# Mutating a nanobody against an Aquimarina DUF2147 protein

The starting design is a 113-residue nanobody that sits across several strands and neighbouring loops of its target, a DUF2147 domain-containing protein from Aquimarina.

Target sequence: MKNILLIISLFVYSVATAQKSTDNFEGNWKMEEGFIVHIDKEEKIFRGTIVKKNKVILENIAFENNQWTATLIKPKDGKKVNCTLLLEGQKLKVIVKKGFVSKTLTWSKQL

Starting nanobody: DVQLQASGGGSVQAGGSLRLSCVASQNVLSFLTMGWYRQVPGSQRERVALISNTVIIYAGSVEGRFTISRDNAKNSIYLQMNNLKPEDSAVYYCRAKKGREYWGQGTQVTVSS

Numbering runs sequentially along each chain, not by an antibody scheme. In CDR2, L50, V55 and I57 rest against a patch formed by target H38, T49 and V51. Nanobody R47 in the framework, and R95 and K97 in CDR3, form salt bridges with target E42, D40 and E26, respectively.

All structures and binding outcomes here are computed, not measured. Each round mutates the parent sequence, meaning the best design so far, and is compared with it.

## Round 1: L32F/M34V/K97N

What happens when two CDR1 mutations accompany the removal of a CDR3 charge?

Result: Predicted affinity increases, and this becomes the parent sequence. K97 pairs with target E26 and hydrogen-bonds to the K41 backbone, whereas the shorter N97 hydrogen-bonds to both E26 and D40. Neither F32 nor V34 holds a steady contact. In CDR2, S52 replaces T54 as the partner of target N28, V55 settles against N28, and N53 reaches the target's L111 backbone. No single mutation can be credited.

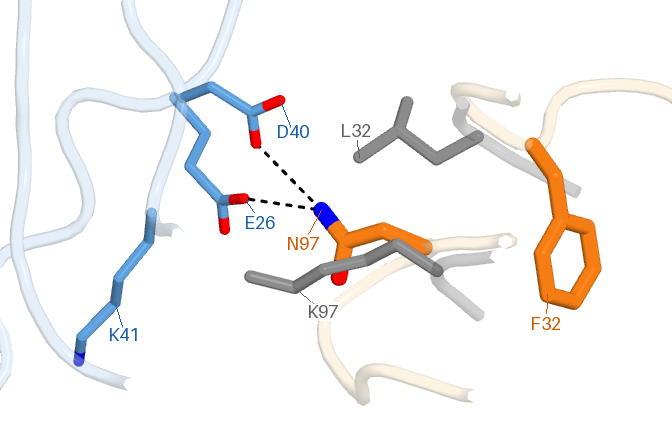
K97N and L32F with target E26, D40 and K41, showing old side chains in gray, new ones in orange and target residues in blue. In every panel, a dashed line is a polar contact in that particular model; the text goes by what most predictions agree on, which may be fewer bonds.

## Round 2: N53I/R95H/G99Y

How do an isoleucine in CDR2 and two rings in CDR3 fare?

Result: Predicted affinity decreases sharply, and no reliable pose emerges. In the parent, N53 bonds to target L111, R95 engages D40 and the K41 backbone, and G99 only grazes E26. Histidine is shorter than arginine and mostly neutral, so losing the D40 salt bridge is a plausible cause.

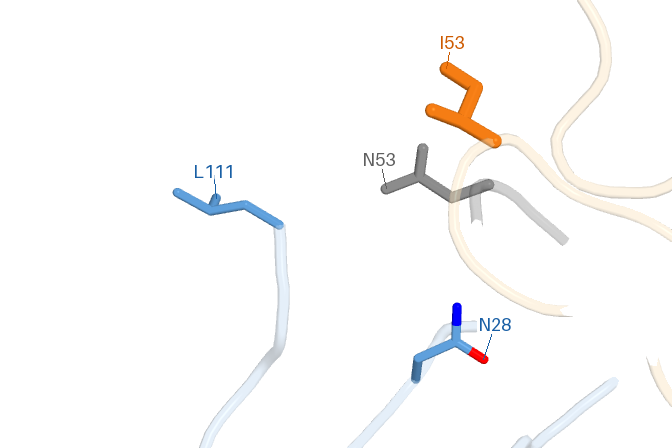
N53I laid onto the parent's pose, with target N28 and L111.

## Round 3: L29S

What does a small polar residue do in place of a CDR1 leucine?

Result: L29S is expected to enhance affinity greatly, and it joins the parent sequence. Neither leucine nor serine steadily touches the target. Instead, nanobody F32 now lies against target E26, G27 and H38. The effect appears indirect: serine may let CDR1 settle with that aromatic ring on the target surface.

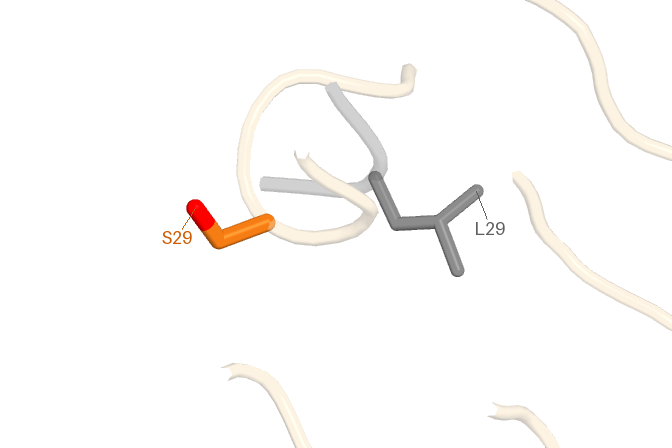
L29S, with the old nanobody laid onto the new pose and no target residue near enough to draw.

## Round 4: T33S/Y58S

What comes of trimming two side chains to serine?

Result: The pair is predicted to be advantageous, and both mutations are carried forward. S33 keeps threonine's hydrogen bond to target D40. Position 58 bonds to target N54 through the backbone, which needs no ring. Nanobody I57 gains packing against target T49, though the contacts do not reveal which serine matters more.

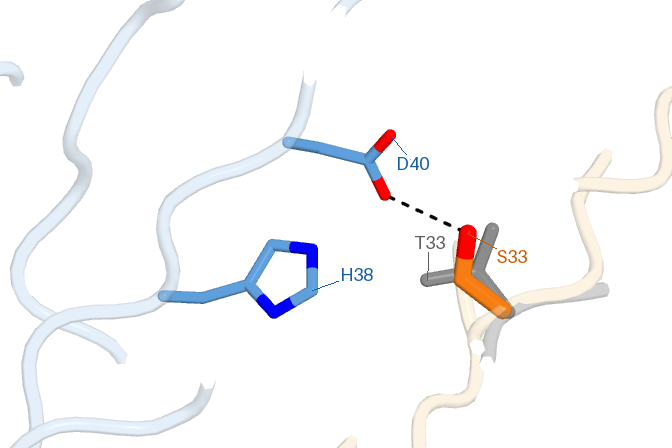
T33S beside target H38 and D40.

## Round 5: F32N/N53S/E101R

How does the interface respond to a change in each CDR?

Result: The variant is far less likely to bind, by the model, and has no dependable pose. Asparagine cannot match the broad face that F32 presents to target E26, G27, H38 and D40. Also replaced are N53, the partner of target L111, and E101, which packs against target E42 and bonds to the E43 backbone. Their separate effects are unknown.

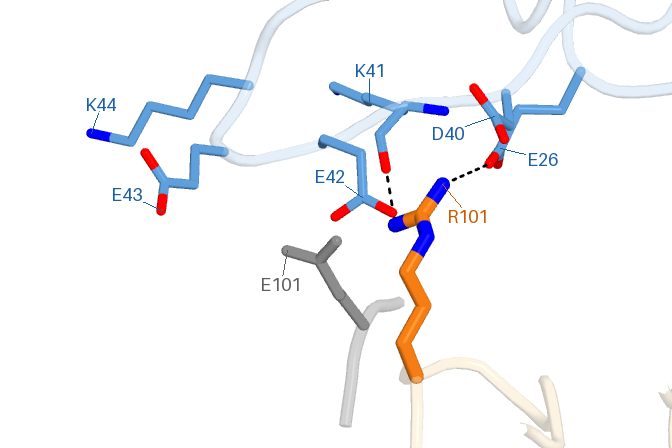
E101R with target E26, D40, K41, E42, E43 and K44.

## Round 6: N53G/I56N/S58Y

What follows from three mutations within CDR2?

Result: They are predicted to be tolerated, with no clear gain, so the parent sequence stays. G53 drops the bond to target L111, position 56 still only brushes V51, and Y58 keeps the backbone bond to N54. Nanobody S52 adds a backbone bond to target N28 and I57 meets N54, perhaps offsetting packing lost at target N28, T49 and E43.

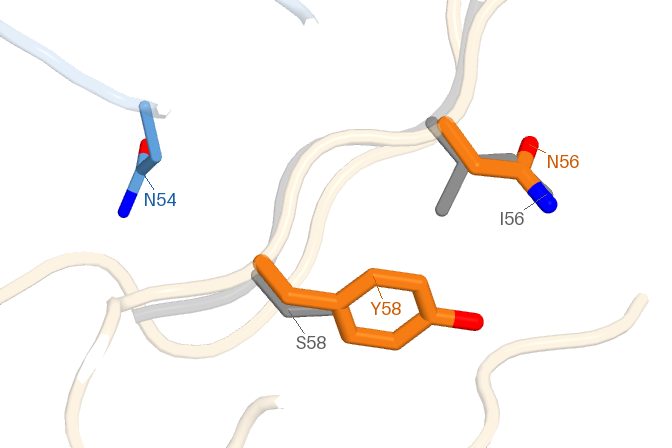
S58Y and I56N, with target N54.

## Round 7: N53G/S58Y

How do these two behave with I56 left in place?

Result: Predicted affinity is essentially unchanged, and the parent is retained. The bond to target L111 again gives way to the backbone bond between nanobody S52 and target N28. Y58 now only skims target N54, and I57 loses its packing on T49. The similar outcome with either residue at position 56 suggests that site contributes little.

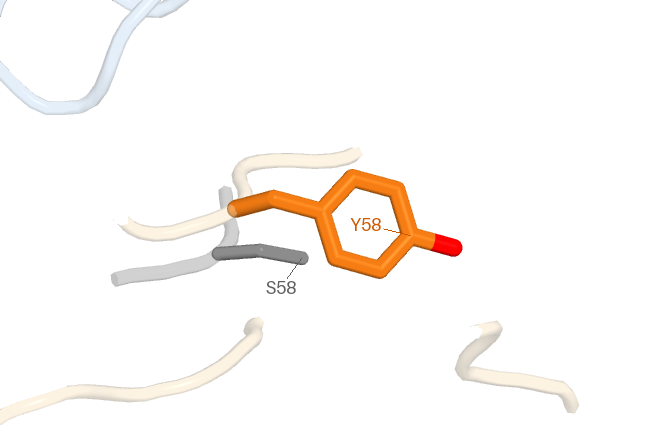
S58Y, with no target residue near enough to draw.

## Round 8: S52I/N97R

What happens when two small polar residues grow larger?

Result: The pair is expected to reduce affinity greatly, and the nanobody docks differently. S52 hydrogen-bonds to target N28 in the parent, but I52 ends up against E42, E43 and I45. R97 makes only glancing contacts where N97 bonds to target E26 and D40. Losing both polar attachments may explain the shift.

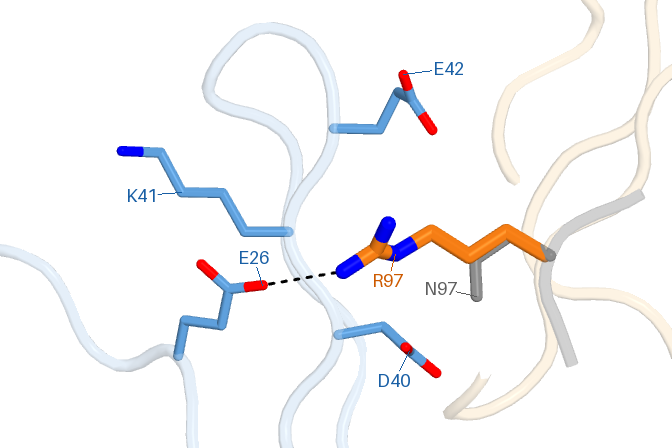
N97R with target E26, D40, K41 and E42, the old nanobody laid onto the new pose.

## Round 9: S52R

What does arginine alone do at position 52?

Result: S52R is predicted to be severely damaging, leaving no trustworthy pose. Serine's hydroxyl reaches target N28 from close range. Arginine can donate hydrogen bonds too, but it is much longer and charged. Together with the isoleucine variant, this suggests that the site has little room to spare.

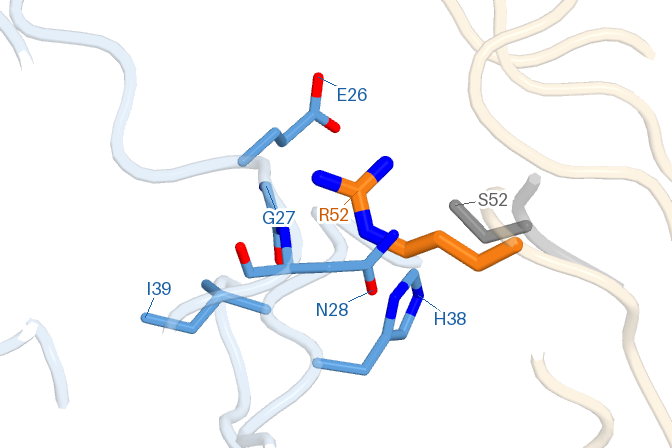
S52R laid onto the parent's pose, with target E26, G27, N28, H38 and I39.

## Round 10: N53G/S58Y/R100G

What if a CDR3 glycine joins the CDR2 pair from round 7?

Result: By the model, the variant is about as likely to bind as the parent, which stays. Position 100 has no lasting target contact as arginine or glycine, so its charge seems dispensable. The CDR2 changes repeat those of round 7, and framework W103 loses its packing against target E43.

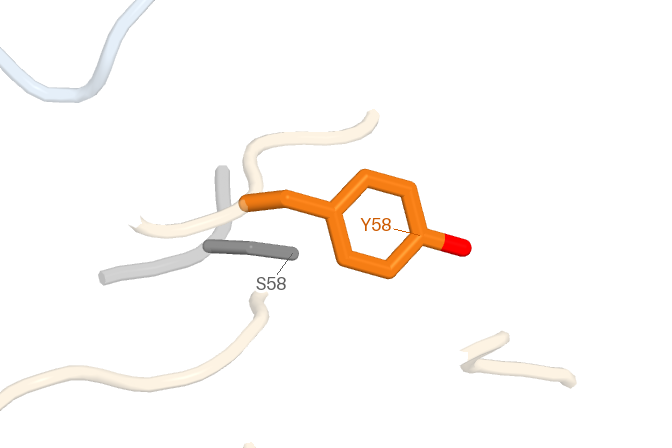
S58Y, with no target residue in drawing range.

## Round 11: L50A/N97D

How does a shortened CDR2 side chain combine with a new acid in CDR3?

Result: Predicted affinity decreases steeply, and the model cannot place the nanobody with confidence. Alanine lacks the reach of L50, which rests on target H38. Aspartate resembles N97 in shape, but loses its hydrogen-bond donor and would bring negative charge beside target E26 and D40. Either change could be responsible.

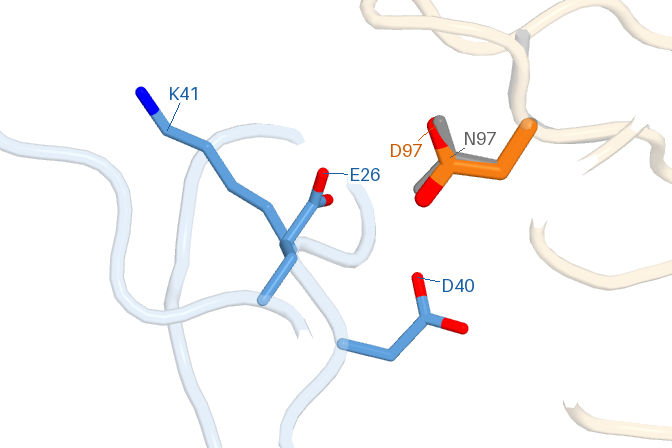
N97D laid onto the parent's pose, with target E26, D40 and K41.

## Round 12: S52Y/R95K/N97S

Can other polar side chains stand in at three hydrogen-bonding positions?

Result: The combination is predicted to be highly damaging, with no convincing pose. Tyrosine probably crowds the spot where S52 meets target N28. Lysine keeps R95's charge but lacks its forked tip for engaging target D40 and K41, while serine may fall short of spanning E26 and D40 as N97 does.

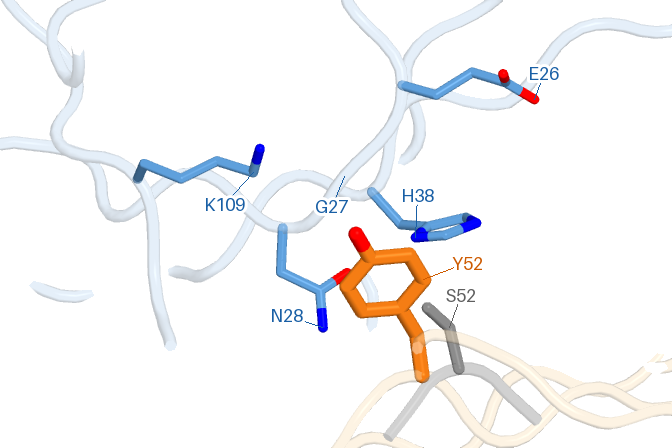
S52Y with target E26, G27, N28, H38 and K109.

## Round 13: L50V/I57K/R95W

What happens when the hydrophobic and charged contacts are both altered?

Result: These mutations are expected to reduce affinity drastically, and the pose is unresolved. Valine shortens the side chain on target H38. Lysine puts a charge where I57 nestles among target H38, T49 and V51, and tryptophan cannot form R95's salt bridge to D40. Each is a plausible contributor.

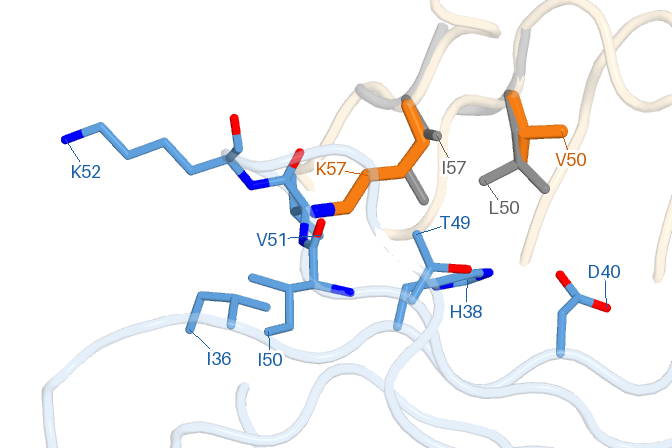
I57K and L50V laid onto the parent's pose, with target I36, H38, D40, T49, I50, V51 and K52.

## Round 14: N97R/E101D

How does CDR3 handle an added arginine and a shorter acid?

Result: The variant is less likely to bind, by the model. R97 forms a salt bridge with target E26 and leans on K41, but gives up N97's bond to D40. D101 keeps the bond to the target's E43 backbone without glutamate's packing on E42, and nanobody W103 loses its contact with E43. The new salt bridge apparently does not cover these losses.

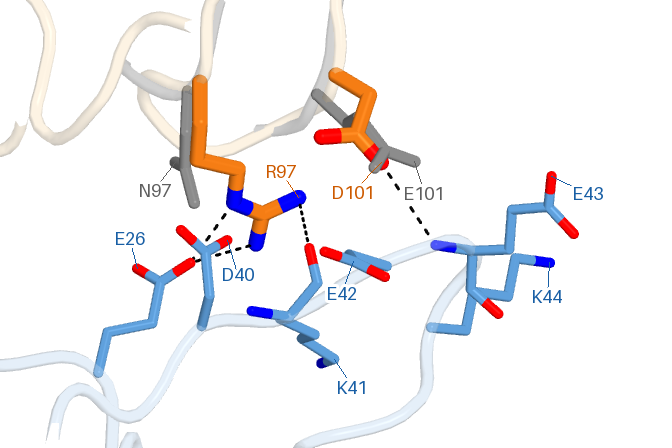
N97R and E101D with target E26, D40, K41, E42, E43 and K44.

## Round 15: A59P/N97D

What does aspartate at 97 do alongside a CDR2 proline?

Result: Predicted affinity decreases dramatically, without a credible pose. A59 makes only slight contact with target N54, although proline could distort the backbone there. N97D is shared with round 11, which points toward repulsion from target E26 and D40 without isolating it.

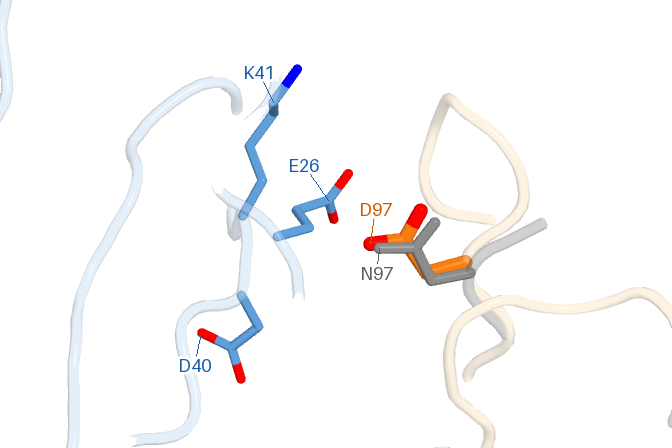
N97D beside target E26, D40 and K41.

## Round 16: N53G

What does glycine at 53 do by itself?

Result: N53G is predicted to be tolerated, with affinity about level, so the parent stands. The bond to target L111 disappears and nanobody S52 gains its backbone bond to target N28, apparently an even exchange. Adding S58Y in round 7 gives a similar outcome, hinting that the ring matters little.

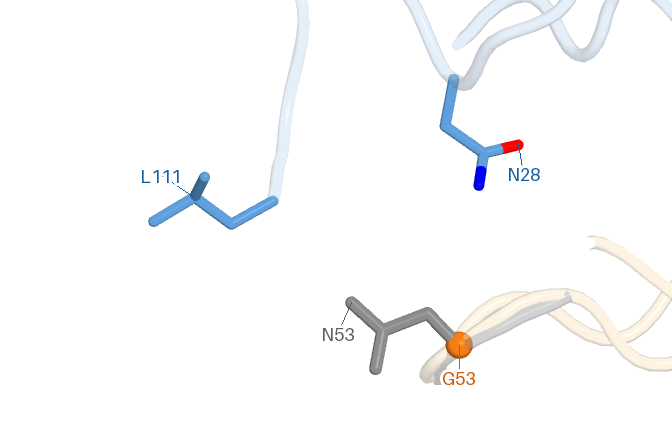
N53G with target N28 and L111.

## The best design

The round 4 design is the overall best, carrying L29S/L32F/T33S/M34V/Y58S/K97N. Its modelled interface is confident, and its predicted affinity is far above that of the start.

Final nanobody: DVQLQASGGGSVQAGGSLRLSCVASQNVSSFFSVGWYRQVPGSQRERVALISNTVIISAGSVEGRFTISRDNAKNSIYLQMNNLKPEDSAVYYCRANKGREYWGQGTQVTVSS

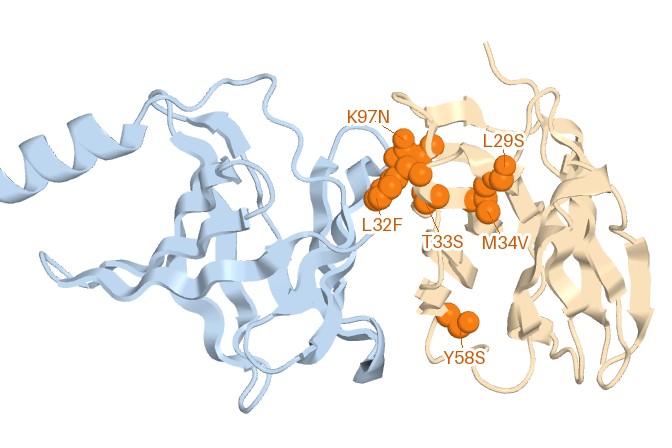
The whole final complex, with the target in pale blue, the nanobody in pale orange and side chains that differ from the start as orange spheres.

## What this target wants from a binder

The predictions favor hydrogen-bond donors and well-placed positive charge facing target E26, D40 and E42. The nanobody supplies S33, R95 and N97, plus framework Y37 and R47, which are never varied. E101 and W103 add packing at target E42 and E43.

Around target H38, the favored design has an aromatic F32, apparently helped into place by S29, and hydrophobic L50 and I57. V55 extends that patch over target V51, and small, polar S52 meets target N28. Nanobody positions 53, 56, 58 and 100 accept some substitutions with little predicted effect.

The predictions argue most directly against bulk at position 52. Acid or arginine at 97, replacing R95 or F32, shrinking L50 and charging position 57 also look unfavorable, though each appears only alongside other mutations.